A phenylalanine on a helix stands out in this site on a MaoC family dehydratase from an unclassified Novosphingobium. The site also includes a strand of alternating acidic and nonpolar residues and a loop bearing lysine and proline.

The target sequence is: MAGRYFDQWQVGDTIAHEIRRTVTETDNLLFSTMTHNPQPLHIDAEAAKASEFGQILVNGTFTFALMVGLSVGDTTLGTLVANLGYDKLVMPAPVFIGDTMRATSEVVELRASKSRPDAGIVTFRHELINQRGEVVCRCLRSALLKISPDAA

The starting design, a 92-residue minibinder, is: GEIVARVKMELDGRRRVSFELSDGEATPADRRRMSRILERVLARYIAEVFGPDDPVARAAIAELERAVRRGPRAFVAAAEEVTARLRAERAS

The two are predicted to dock like this:
Amino acid sequence: MAGRYFDQWQVGDTIAHEIRRTVTETDNLLFSTMTHNPQPLHIDAEAAKASEFGQILVNGTFTFALMVGLSVGDTTLGTLVANLGYDKLVMPAPVFIGDTMRATSEVVELRASKSRPDAGIVTFRHELINQRGEVVCRCLRSALLKISPDAA
Amino acid sequence: GEIVARVKMELDGRRRVSFELSDGEATPADRRRMSRILERVLARYIAEVFGPDDPVARAAIAELERAVRRGPRAFVAAAEEVTARLRAERAS
Repeated sequence: MAGRYFDQWQVGDTIAHEIRRTVTETDNLLFSTMTHNPQPLHIDAEAAKASEFGQILVNGTFTFALMVGLSVGDTTLGTLVANLGYDKLVMPAPVFIGDTMRATSEVVELRASKSRPDAGIVTFRHELINQRGEVVCRCLRSALLKISPDAA
Repeated sequence: GEIVARVKMELDGRRRVSFELSDGEATPADRRRMSRILERVLARYIAEVFGPDDPVARAAIAELERAVRRGPRAFVAAAEEVTARLRAERAS
């Protein structure tokens, strides 16, 4: 698993990331408490049972972090200068404990960096997909990537 | 540095290649290197959208390849003209 340099990406490139990950109770509880999110929907099983979901709703910011993390190994590992930002983060469907996730990425934009002549910017559209084929998280991520030494 | 030209090629309604030429921040060698990278990226994008054997696409790709050899300013000018022409072709 390794990232690609800016000059090795094409608009329309797609990757189905290989690693799948089941969301556990520990993941959700630890993430929510470590990041100080006290919403009962995420951490109080009695409150969640009474909710429209009927069970613990996994913290959407955990699923966002998981989506990006599952993409790193074969997109930007070793080639990233910095993440520049995220846009259009949405959670189209709920996530529950026991759901098994996989991620996909598509390159939707390539652009030159104004300030870094040895780097360029790749915008990925990331999706996180559960075992039922539902998209549960989606975003755009703009990454500043190195240009390969061989492109010189 | 001041941006002296900007290109955005979007041919399929959802994906694009964009870049800016500025006159103050990069060396001439760096600008030439980026231009060559972007020429290859644009050529691949055009071929994917139109098909590699489409005569309008092939002419556009050849024009970009010639322009990048003349330098970054020629490349940007050609990319702007090619973008307008290919958008018109998609609309027809």

All structures and outcomes here are computed predictions, plausible but untested by experiment.

At the start, the binder's second strand pairs with the target backbone at V108 and L110, while its first helix runs across the target from P117 past F6 to V11. Each round makes substitutions in the best design so far, called the template, and is judged against it.

## Round 1: R16->Y

Binder R16, on the second strand, makes a backbone hydrogen bond to target V108 and lies against target E109 in a salt bridge. What happens with tyrosine here?

The predicted loss is large, and the binder has no reliable placement. Tyrosine carries no positive charge, so the missing salt bridge is a likely cause.

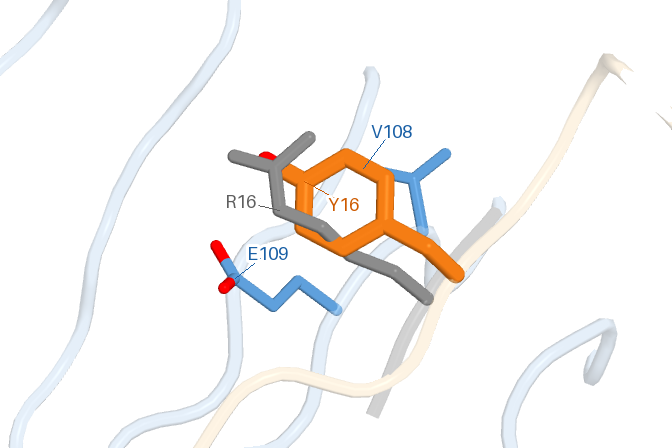
R16->Y is overlaid on the template's pose near target V108 and E109, with the old side chain gray, the new one orange and target residues blue. In every panel, a dashed line is a polar contact in that particular model; a bond that most other predictions lack is treated as absent in the text.

## Round 2: M34->F

In the binder's first helix, M34 rests against target F6 and A112. How does phenylalanine fare in its place?

It brings a large predicted loss, leaving the binding position uncertain. A rigid ring may not fit where flexible methionine can bend.

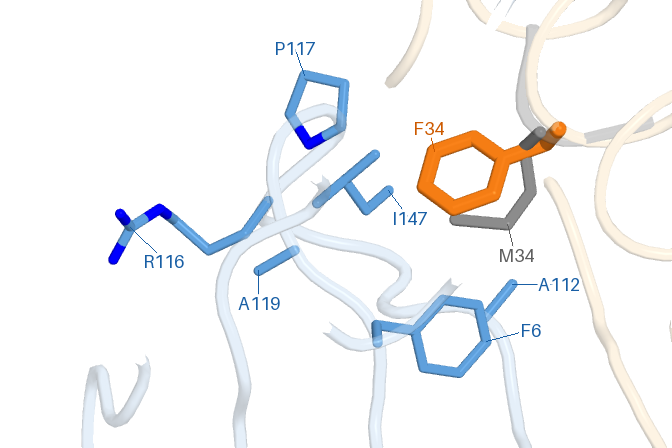
M34->F is shown with target F6, A112, R116, P117, A119 and I147.

## Round 3: R44->P

Farther along that helix, binder R44 leans on target Q10. What does proline do here?

The result is a predicted loss, with no dependable picture of the complex. Giving up arginine's long polar side chain probably matters, and proline may also distort the helix.

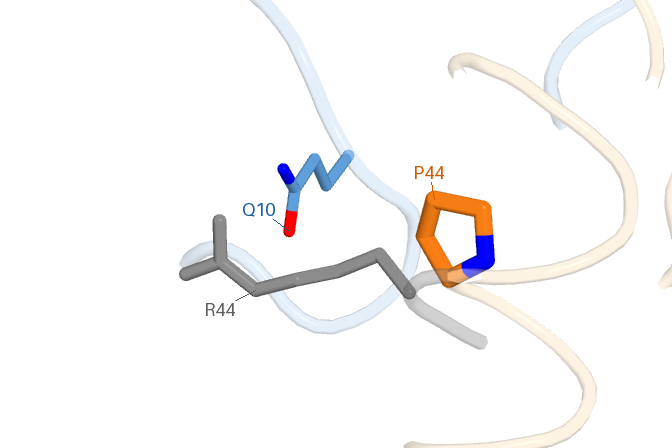
R44->P is shown beside target Q10.

## Round 4: M34->L

Leucine is close to methionine in size. How does it compare at binder M34, against target F6 and A112?

A loss is predicted, and the contacts cannot be read with confidence. Together with round 2, this suggests that the spot favors a slender, unbranched chain.

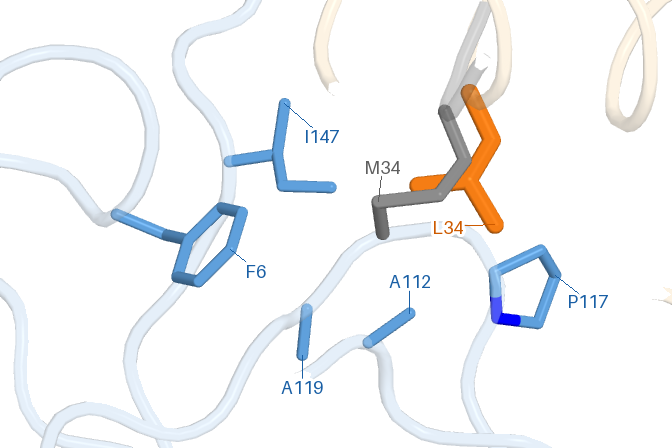
M34->L is shown among target F6, A112, P117, A119 and I147.

## Round 5: F19->L and E25->K

Binder F19, on the second strand, touches target A112, while binder loop residue E25 only grazes target K114 and S115. What follows from leucine at 19 and lysine at 25?

The prediction is essentially unchanged, and the template stays. L19 has no steady target contact and K25 brushes target S115, while binder V17 and S18 now meet target V11 and R111, respectively. These additions may offset the lost contact.

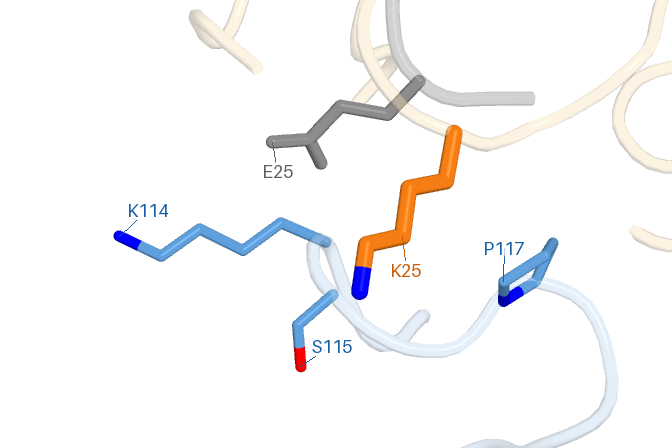
E25->K is shown near target K114, S115 and P117.

## Round 6: R16->L and S18->I

Binder R16 and S18 both engage target E109 while their backbones bond to target V108 and L110. What if they become leucine and isoleucine?

The pair gives a large predicted loss and no settled arrangement. Nonpolar side chains would leave E109 without either polar partner, though the two effects cannot be separated.

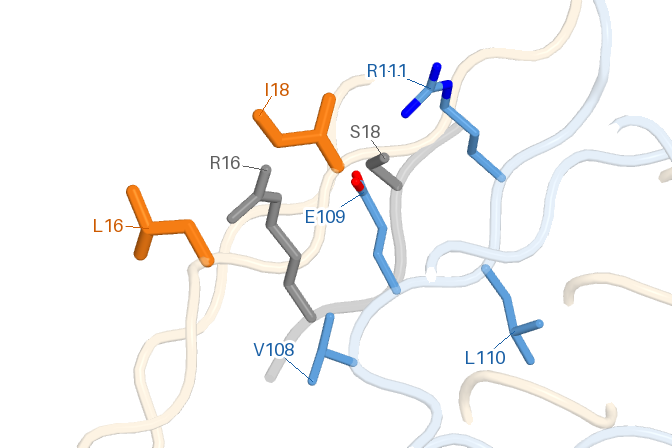
R16->L and S18->I are overlaid on the template's pose along target V108, E109, L110 and R111.

## Round 7: R16->H and E25->R

Suppose histidine replaces binder R16, the partner of target E109, and arginine replaces binder E25, at the fringe of target K114 and S115. Where does that leave the design?

It suffers a large predicted loss and cannot be placed reliably. Histidine is short and mostly neutral, which fits the salt bridge explanation, but R25 may contribute.

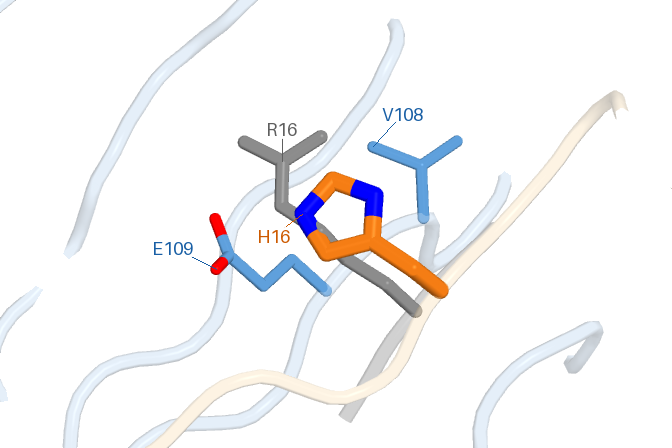
R16->H is overlaid on the template's pose beside target V108 and E109.

## Round 8: R16->P and M34->I

Binder R16 contacts target V108 and E109, and binder M34 contacts target F6 and A112. What comes of proline at 16 with isoleucine at 34?

A large loss is predicted, with no trustworthy pose. Proline lacks both the charge and the backbone NH used in strand pairing, and isoleucine adds a branch at 34. Either could be responsible.

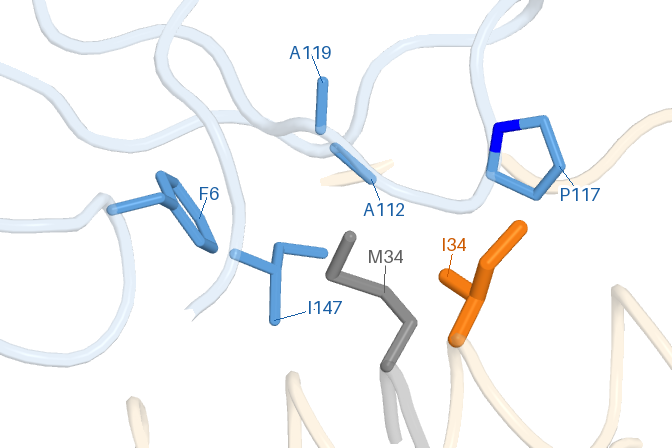
M34->I is shown with target F6, A112, P117, A119 and I147.

## Round 9: Y45->W

Binder Y45, in the first helix, lies against target V11. How does another aromatic residue, tryptophan, perform?

This substitution produces a large predicted loss, and the interface is unresolved. Perhaps the double ring is too broad for the space.

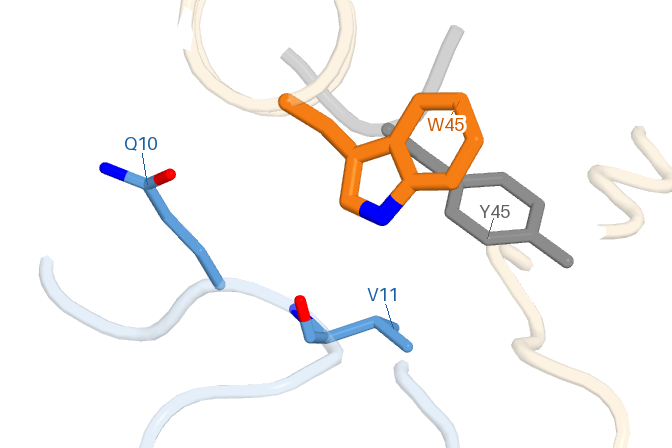
Y45->W is shown next to target Q10 and V11.

## Round 10: V7->P and R36->P

Binder V7, on the first strand, has no steady target contact, and binder R36, in the first helix, only skims target A152. Does it matter if both become proline?

It does: the predicted loss is large, and no clear pose emerges. Prolines within a strand and a helix probably disturb the binder's own fold.

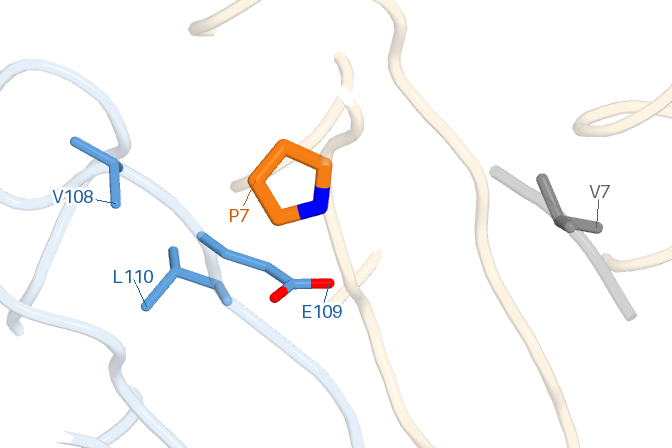
V7->P is overlaid on the template's pose, with target V108, E109 and L110.

## Round 11: I37->V

Binder I37, in the first helix, nestles among target F6, D7, I147 and A151. What is the effect of valine, one carbon smaller?

A large predicted loss follows, with the binder's position in doubt. Valine may be too short to fill the space among these residues.

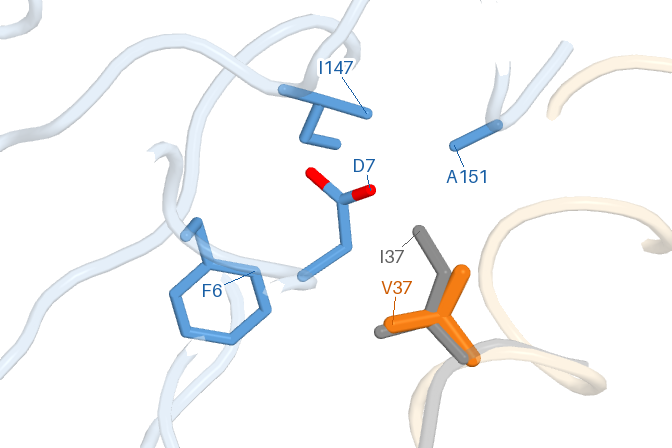
I37->V is overlaid on the template's pose among target F6, D7, I147 and A151.

## Round 12: R40->N and R44->L

On the same helix, binder R40 makes no lasting target contact, while R44 touches target Q10. How do asparagine at 40 and leucine at 44 compare?

They give a predicted loss and an uncertain interface. As in round 3, removing R44 is a plausible cause, although N40 could also weaken the helix.

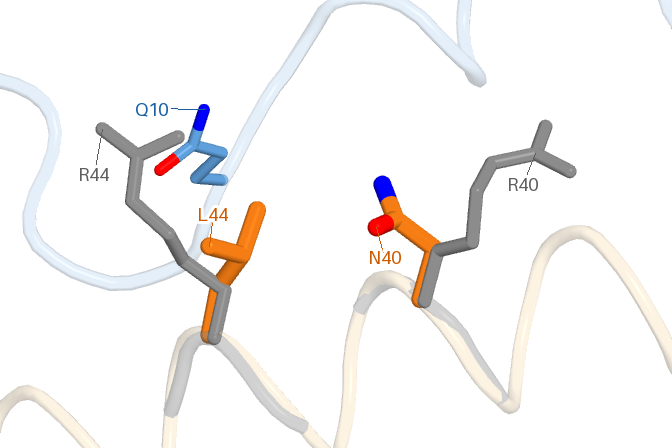
R44->L and R40->N are shown with target Q10.

## Round 13: D30->E

Early in the first helix, binder D30 sits against target P117. What does glutamate change?

It yields a predicted gain, and E30 enters the template. Its partner is still P117, so the contacts do not explain the result. Glutamate's greater reach or stronger preference for helices may help.

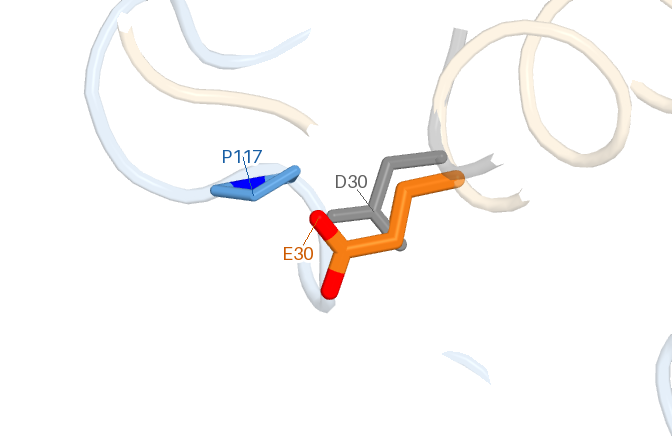
D30->E is shown beside target P117.

## Round 14: R33->W and E48->L

In this template's first helix, R33 hydrogen bonds to the backbone of target P117 and touches target I147 and A151, while binder E48 hardly reaches target V11. What do tryptophan at 33 and leucine at 48 bring?

The outcome is a large predicted loss, without a credible pose. Losing arginine's hydrogen bond may be the reason, but neither substitution is tested alone.

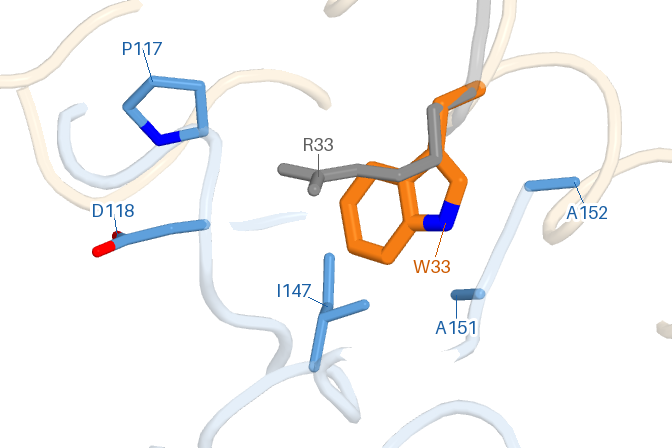
R33->W is overlaid on the template's pose near target P117, D118, I147, A151 and A152.

## Round 15: E48->R

Binder E48 has only a glancing contact with target V11. What if arginine reverses its charge?

A gain is predicted, and the template takes on R48, which now rests on target G12. Elsewhere, binder R15 gains a salt bridge to target E106, binder R14 nears the like charge of target R125, and binder M34 leaves target F6. A long positive side chain plausibly suits this spot beside the target's acidic D13.

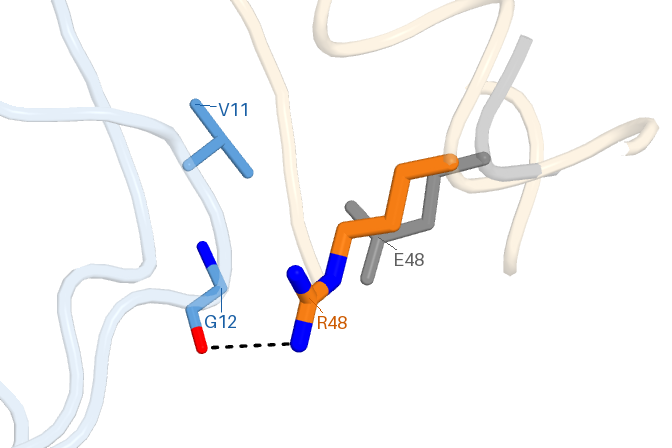
E48->R is shown with target V11 and G12.

## Round 16: A26->L and V41->L

Binder loop residue A26 touches target P117, and V41 in the binder's first helix touches target L110. How does the design respond to leucine at both?

Together they make a predicted gain, and both carry forward. L26 spans target S115 and P117, while L41 reaches target F6, D7 and L110, taking over the first two from binder I37. Binder E25 now meets target K114, binder M34 meets target P117, and binder R33 bonds to the backbone of target S148. Fuller packing probably helps, though each leucine's share is unknown.

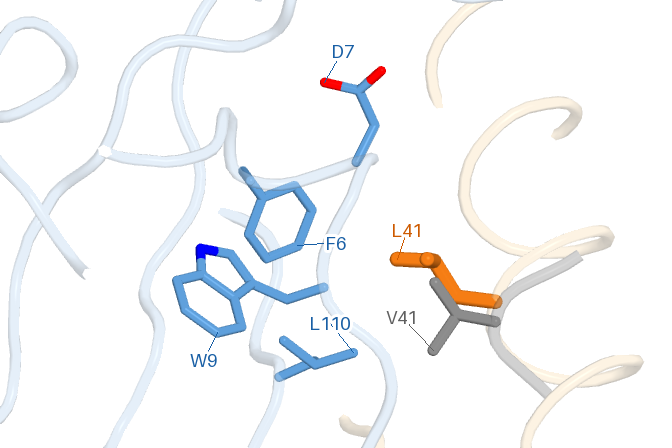
V41->L is shown among target F6, D7, W9 and L110.

## Round 17: R14->D and L38->M

Binder loop residue R14 forms a salt bridge with target E106, and L38 in the binder's first helix contacts target A112. What results from aspartate at 14 and methionine at 38?

The combination is a predicted gain, and both join the template. D14 forms a salt bridge with target R125, and M38 reaches target F6 as well as A112. Binder R15 loses target G12 and approaches the like charge of R125, and binder R48 loses a hydrogen bond to target Q10. The new charge pairing, the added packing or both may outweigh those costs.

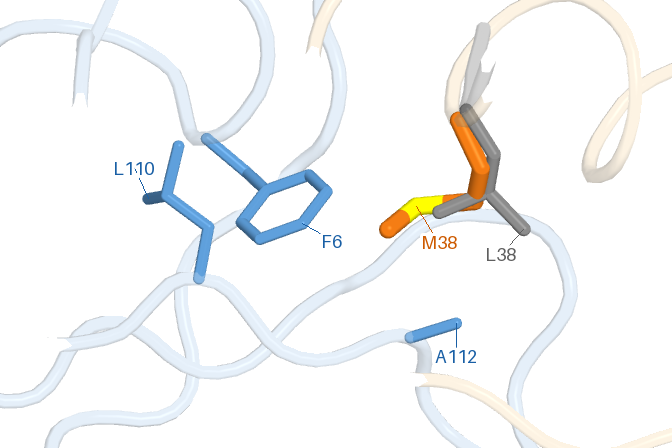
L38->M is shown with target F6, L110 and A112.

## What this target wants

The best design of the series combines R14->D, A26->L, D30->E, L38->M, V41->L and E48->R. It shows a large predicted gain over the start, and its interface is modelled with confidence.

Its sequence is: GEIVARVKMELDGDRRVSFELSDGELTPAERRRMSRIMERLLARYIARVFGPDDPVARAAIAELERAVRRGPRAFVAAAEEVTARLRAERAS

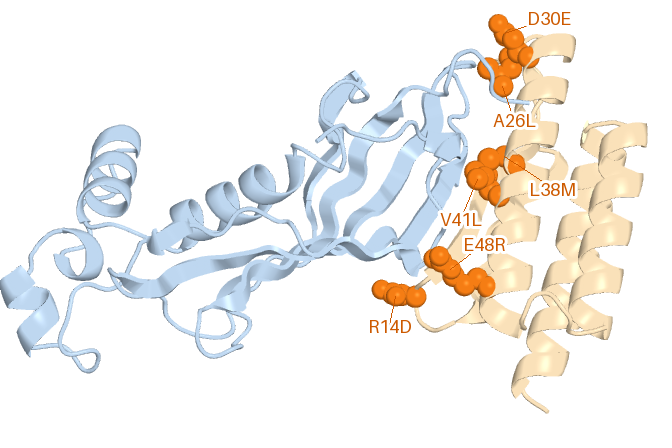
The whole final complex is shown with the target pale blue, the binder pale orange and the side chains that differ from the start as orange spheres.

The predictions favor a binder strand that pairs with the backbone of target V108, L110 and A112, with arginine at 16 and a small polar residue at 18 facing target E109. Complementary charges surround it: binder D14, R15, E20 and R48 pair with target R125, E106, K114 and D13, respectively.

Along the binder helix, they favor flexible methionine at 34 and 38, isoleucine at 37 and leucine at 41, together covering target F6, L110, A112 and I147. At one end, binder L26, E30 and R33 hold the loop around target P117. At the other, binder R44 and Y45 meet target Q10 and V11. The evidence for positions 14, 18, 26, 33, 38 and 41 comes only from paired substitutions.

The predictions argue against removing arginine at 16 or 44, placing a ring or branch at 34, shortening 37, enlarging 45, or putting proline within the binder's strands or first helix.